Q: A lone tryptophan sits on a helix beside the last strand of primosomal replication protein N, from Betaproteobacteria. That patch is the site for a nanobody.

The target sequence is: MNRVELTGDLTERLALRYTPAGVPVTECRIRHESEQVEAGMPRRVECEIPAIGLGDAAKWLQAATTGSAVRVTGFLAAKSRNSKQLVLHIEQLEFLEGN

The starting nanobody is: EVQLVESGGGVVQPGGSLRLSCAASGFIYRIGDMYWYRQAAGIERELIASITSDGTTNYVDSVKGRFTISRDNSENTMYLQMNSLRAEDTGLYYCTAIIITRVSSRRLRVSDYWGQGTLVTVSS

Modelled complex:
Amino acid sequence: MNRVELTGDLTERLALRYTPAGVPVTECRIRHESEQVEAGMPRRVECEIPAIGLGDAAKWLQAATTGSAVRVTGFLAAKSRNSKQLVLHIEQLEFLEGN
Amino acid sequence: EVQLVESGGGVVQPGGSLRLSCAASGFIYRIGDMYWYRQAAGIERELIASITSDGTTNYVDSVKGRFTISRDNSENTMYLQMNSLRAEDTGLYYCTAIIITRVSSRRLRVSDYWGQGTLVTVSS
Repeated sequence: MNRVELTGDLTERLALRYTPAGVPVTECRIRHESEQVEAGMPRRVECEIPAIGLGDAAKWLQAATTGSAVRVTGFLAAKSRNSKQLVLHIEQLEFLEGN
Repeated sequence: EVQLVESGGGVVQPGGSLRLSCAASGFIYRIGDMYWYRQAAGIERELIASITSDGTTNYVDSVKGRFTISRDNSENTMYLQMNSLRAEDTGLYYCTAIIITRVSSRRLRVSDYWGQGTLVTVSS
């Protein structure tokens, strides 16, 4: 099982590009802020993760504006075969209209 | 329920013209980019034209200069004007769109929607 659900702000979204095989790709970054309980103690969490949409998800991300609040689900994978850097591969995207 | 419905397909002679329509209906928050795909028998579905919400168009080389995509946002409808049709244009034509729908007071879902397809046959 490799599934992540994350809410945050879309801080960066690159222009649509294509793989050599013609698959659409959108790269972005998601900034997350929350308060969590860890080992019985409240903890403020702030982080930012690179994310990527391929195929349909690439097109969904092009409908977003930078700075908008989003809810994503997907899976984590290495940025490249030998990299320890992670990227969130987006499988579902929702926009959050908010207070 | 959100639906896309194509119409305007039919049989036409080489060199002829057809105008396809794709009407979106249902409770829609916003329509993003819209696309036309076609599928010939035994071949994978191919993208042929796209139009953004602000009207920017793109075409594959095989249809440039012959096909024109357009949209009428007041009618939630997209069109494909097909001129100078050739036998190789025969196929099932699908519209698809990125559609944003409201799922709760603060949540909007982004998804692809597809029509059923409309058949275009170019034969002498």

How do they fit together?

A: All structures and binding changes here are computed predictions, with nothing measured. Numbering runs sequentially along each chain, without an antibody scheme.

The binder's CDR3 lies along that strand, its R106, L108 and V110 making backbone hydrogen bonds with target E97, F95 and L93. Binder I98 and V110 rest against the tryptophan, W60, while I100 and L108 cover target F95. Outside CDR3, binder Y29 hydrogen-bonds to target E97, and Y37 to target K59.

Q: Taking that design as the reference, is the interaction likely to be reinforced by V103H in CDR3?

A: No, it is likely undermined. Binder V103 only grazes target E94, and with histidine there the nanobody cannot be placed confidently. A larger, polar ring may fit less well than an aliphatic side chain, though so faint a contact explains little.

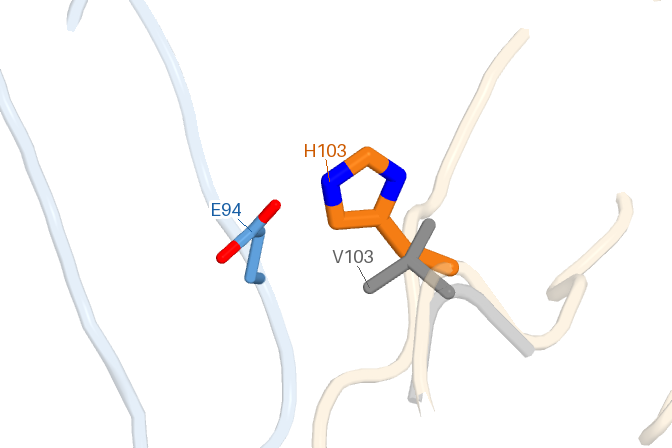
V103H is shown beside target E94, with the old side chain gray, the new one orange and target residues blue. Here and below, any dashes link polar atoms that lie close in one sampled model; only those that persist from model to model count as bonds in the text.

Q: How does R109E, also in CDR3, alter the way the binder recognises the target?

A: Predicted recognition worsens. Binder R109 lies against target E94 and forms a salt bridge with it. Glutamate would turn that attraction into repulsion, which may be why the mutant has no reliable pose.

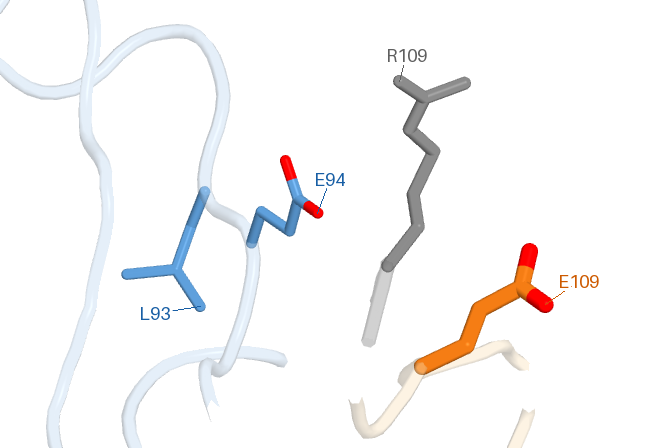
R109E is shown with target L93 and E94.

Q: Suppose CDR3 carries R107Q. Does the nanobody become a poorer binder?

A: Yes, a poorer one in the prediction. Binder R107 has mixed surroundings, salt-bridging target E94 while lying near the like charge of target R71. Neutral glutamine would remove both effects, and the mutant's placement is uncertain. The bridge is plausibly worth more than the repulsion costs.

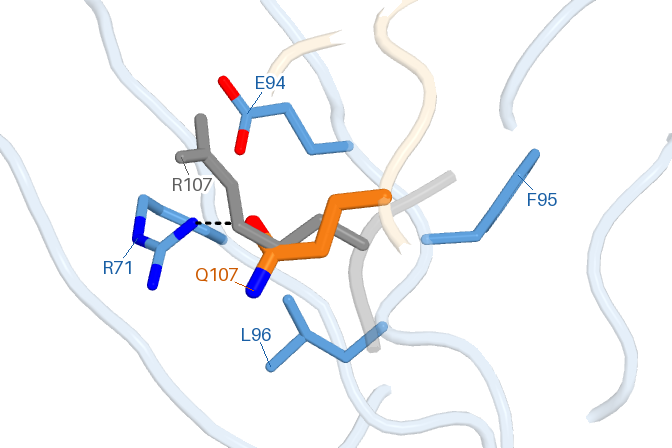
R107Q is shown among target R71, E94, F95 and L96.

Q: Should R30E in CDR1, paired with R109Y, be avoided?

A: Yes, predicted binding drops. In the reference, binder R30 hydrogen-bonds to the backbone of target A63, and R109 pairs with target E94. Glutamate cannot donate that hydrogen bond, and tyrosine cannot form a salt bridge. No dependable arrangement emerges, and either substitution could be responsible.

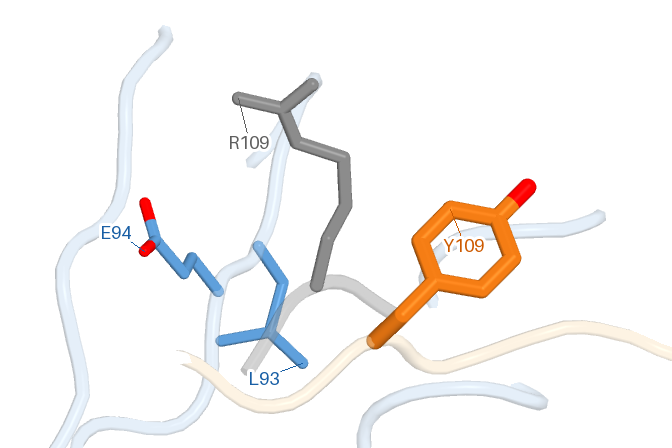
R109Y is shown next to target L93 and E94.

Q: Are I98W and R107A together in CDR3 likely to reinforce the interaction?

A: No, they likely undermine it. Binder I98 nestles against target K59 and W60, where tryptophan may be too bulky, and alanine at 107 cannot bridge to target E94. The mutant's contacts are too uncertain to describe, and the two effects cannot be separated.

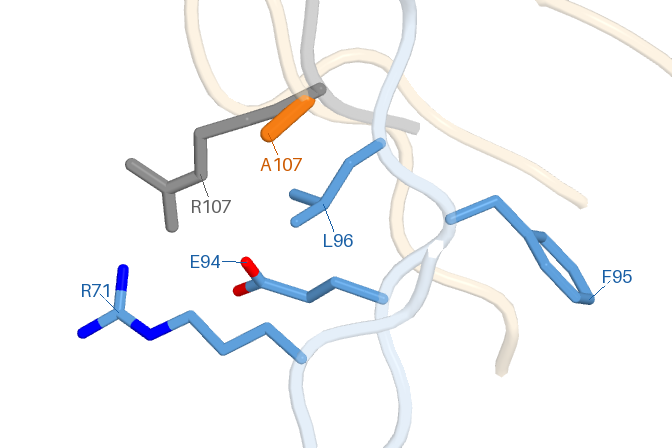
R107A is shown with target R71, E94, F95 and L96.

Q: What does R107N alone do to recognition?

A: Recognition is predicted to worsen. Asparagine is shorter than glutamine and also uncharged, so it cannot replace the salt bridge from binder R107 to target E94. Again no clear binding mode appears, suggesting that polarity alone is insufficient here.

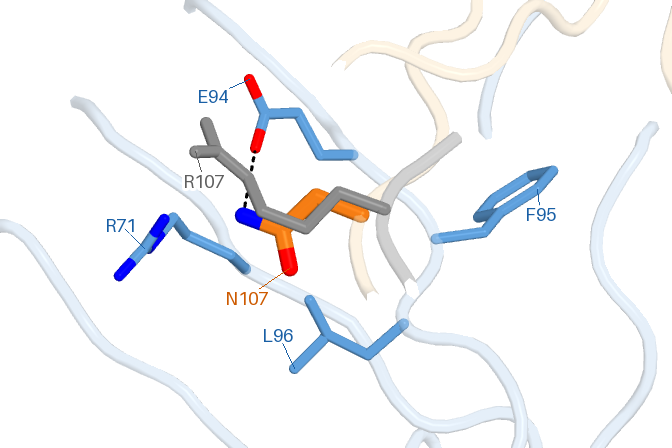
R107N is shown near target R71, E94, F95 and L96.

Q: Suppose D112H is present, late in CDR3. Is the binder poorer for it?

A: Yes, it is expected to be poorer. Binder D112 hydrogen-bonds to target W60 and presses against target D56, another acid. Histidine would ease that charge conflict, yet the mutant finds no convincing pose. Its ring may be too large for the spot.

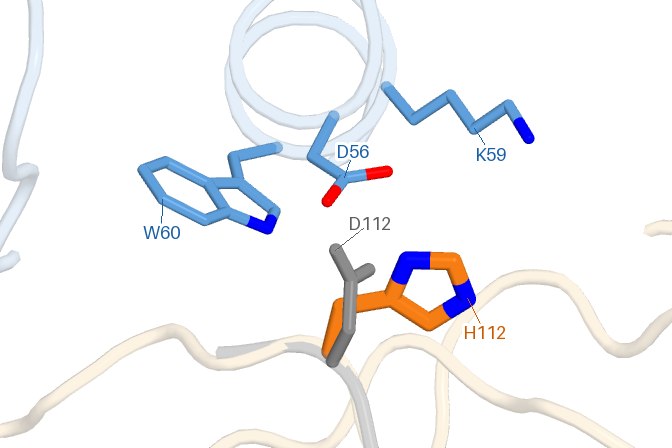
D112H is laid onto the earlier design's pose, with target D56, K59 and W60.

Q: Should the CDR3 combination of L108W and D112R be avoided?

A: Yes, computed binding drops. Binder L108 fits against target F95 and E97, while D112 meets target D56 and W60. Arginine could in principle pair with D56, but both replacements add bulk, and the complex is no longer well defined. Crowding at either position is a possible cause.

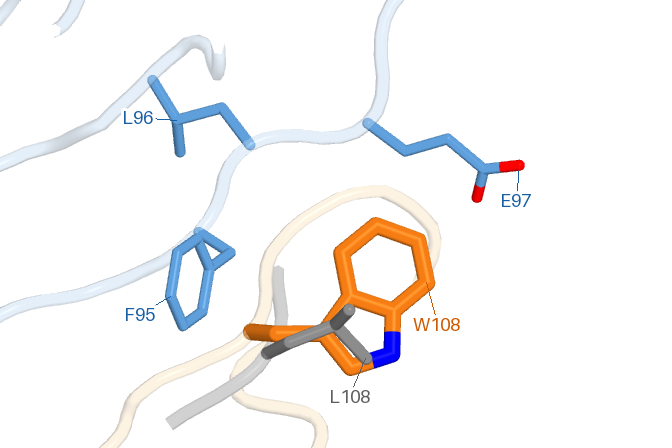
L108W is shown alongside target F95, L96 and E97.

Q: Is S111R, in CDR3, likely to reinforce the interaction?

A: Yes, it is likely reinforced, and this mutant replaces the starting design as the reference. Binder S111 only brushes target W60, and arginine brushes both W60 and L93. Elsewhere, binder R106 gains a hydrogen bond to the backbone of target E97, and D112 stops pressing on target D56. The benefit may be indirect, since the arginine's own light contacts hardly explain it.

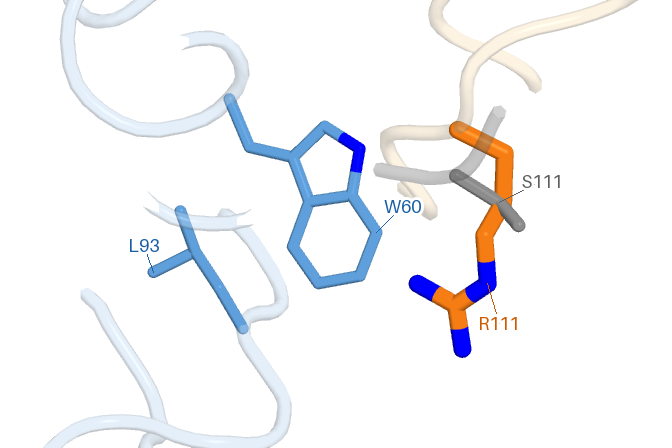
S111R is shown with target W60 and L93.

Q: How do Y35E in CDR1 and V103I, added together, alter recognition?

A: Predicted recognition improves, and both join S111R in the reference. Binder I103 settles against target E94, which valine scarcely reaches. Binder E35, like the tyrosine it replaces, only skims target K59, though it offers a complementary charge. The extra hydrogen bond from binder R106 to target E97 disappears. Added packing and charge attraction are both plausible, so neither substitution takes the credit alone.

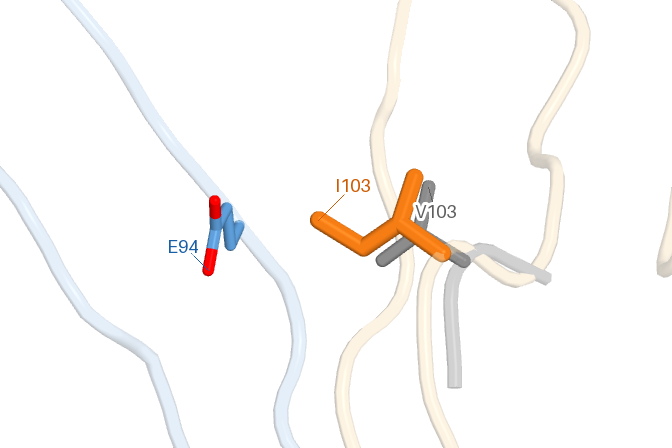
V103I is shown beside target E94.

Q: Suppose R111D is introduced. Does that make a poorer binder?

A: Yes, a far poorer one by prediction. In the current reference, binder R111 lies against target W60, whereas the aspartate mutant cannot be positioned with confidence. Aspartate lacks arginine's reach and its ability to attract an aromatic face. It may also add unwelcome negative charge near binder D112 and target D56.

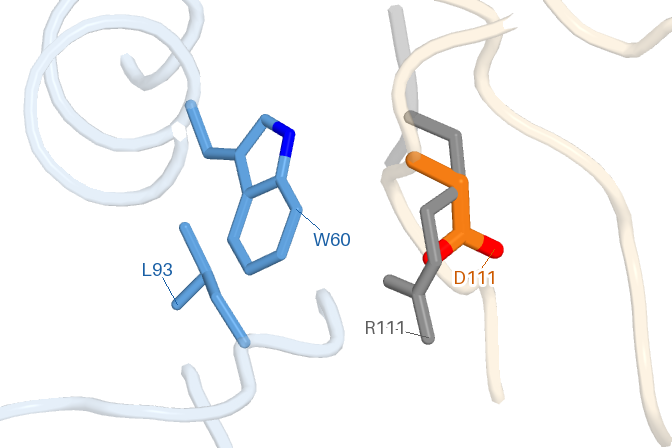
R111D is shown near target W60 and L93.

Q: Is R30S a substitution to avoid?

A: Yes, modelled binding drops. The hydrogen bond from binder R30 to the backbone of target A63 goes, and serine makes no lasting contact, presumably because it is too short. Binder L108 gains packing against target E97, and D112 against target D56, but the net result is still a loss.

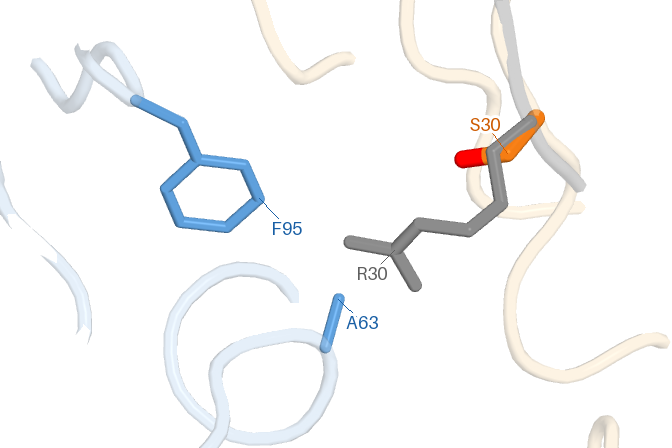
R30S is shown with target A63 and F95.

Q: Is the interaction likely to be reinforced by R107Y?

A: No, it is likely undermined severely. Tyrosine gives up the charge that pairs binder R107 with target E94, and no trustworthy pose remains. Glutamine, asparagine and tyrosine each lose as single substitutions, which points to a need for a long, positive side chain despite nearby target R71.

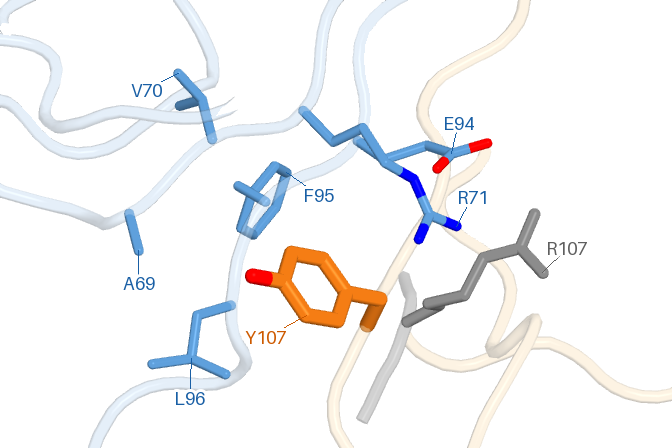
R107Y is shown among target residues including R71, E94, F95 and L96.

Q: How does L108Y change the way the target is recognised?

A: Recognition worsens in the prediction. Binder Y108 keeps leucine's backbone hydrogen bond and packing with target F95, and also reaches target E97 and G98. However, binder R102 loses its salt bridge to E97. The ring's wider contact may come at the price of a neighbour's more valuable interaction.

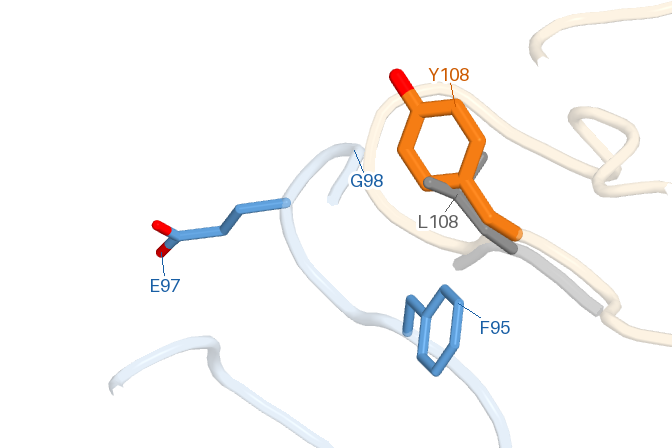
L108Y is shown with target F95, E97 and G98.

Q: Suppose G32S in CDR1 comes with L108P. Is the nanobody then a poorer binder?

A: Yes, it is predicted to be much poorer. Binder G32 has no consistent target contact, whereas L108 both touches target F95 and pairs with its backbone. Proline lacks an amide hydrogen and tends to disrupt strands, making it the natural suspect. Still, the mutant's placement is unresolved, and G32S could contribute by altering its loop.

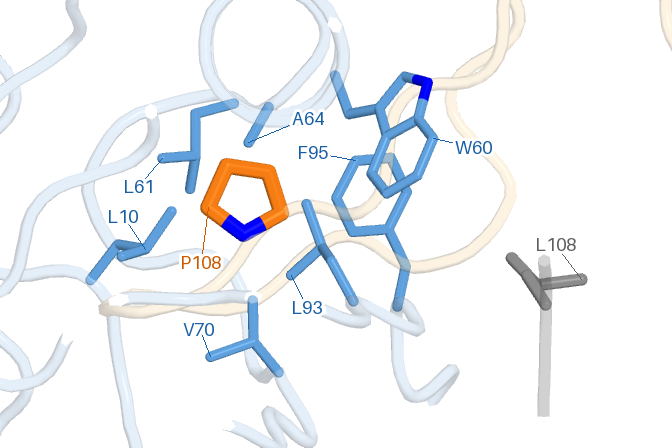
L108P is laid onto the earlier design's pose, with target residues including W60, L93 and F95.

Q: Should D112S be avoided?

A: No, it boosts predicted binding and enters the reference. Binder S112 keeps the hydrogen bond to target W60 and sits against target D56 without aspartate's like charge. Binder I98 regains packing with target K59 and W60, and L108 with target E97, although R30 loses its bond to target A63. Given the histidine result, the likely lesson is to remove the charge while staying small.

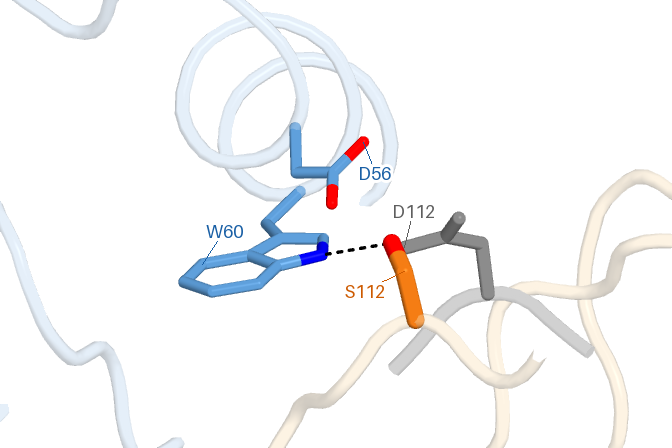
D112S is shown with target D56 and W60.

Q: Which design comes out best overall?

A: The one carrying Y35E, V103I, S111R and D112S. It is predicted to bind far better than the start, though its modelled interface is only moderately confident.

Its sequence is: EVQLVESGGGVVQPGGSLRLSCAASGFIYRIGDMEWYRQAAGIERELIASITSDGTTNYVDSVKGRFTISRDNSENTMYLQMNSLRAEDTGLYYCTAIIITRISSRRLRVRSYWGQGTLVTVSS

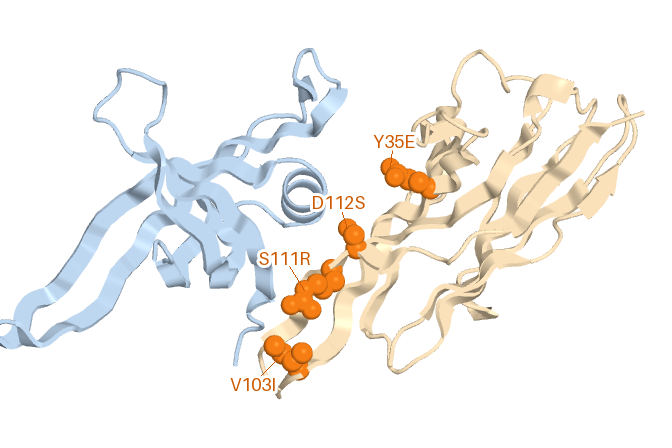
The whole final complex is shown with the target pale blue, the binder pale orange and side chains that differ from the start as orange spheres.

Q: What does this target want from a binder, then?

A: The predictions favor a CDR3 that pairs with the target's last strand through the backbones of binder R106, L108 and V110. Aliphatic side chains at binder 98, 100, 108 and 110 cover the patch formed by target W60, L93 and F95.

Complementary charges surround that core. In the final model, binder R107 bridges to target E94, R102 to target E97, and E35 to target K59, while binder Y29 and Y37 keep their hydrogen bonds. Binder I103 adds packing against target E94, though its benefit is seen only together with E35. Arginine is favored at binder 111, and a small, neutral hydrogen-bonding residue at 112. Arginines at binder 30 and 109 also fare better than the replacements tried, although the final contacts do not show why.

The predictions argue against neutral replacements for binder R107, acids at 109 or 111, histidine at 103, and bulky side chains at 108 or 112. Proline in the paired stretch of CDR3 is probably best avoided too.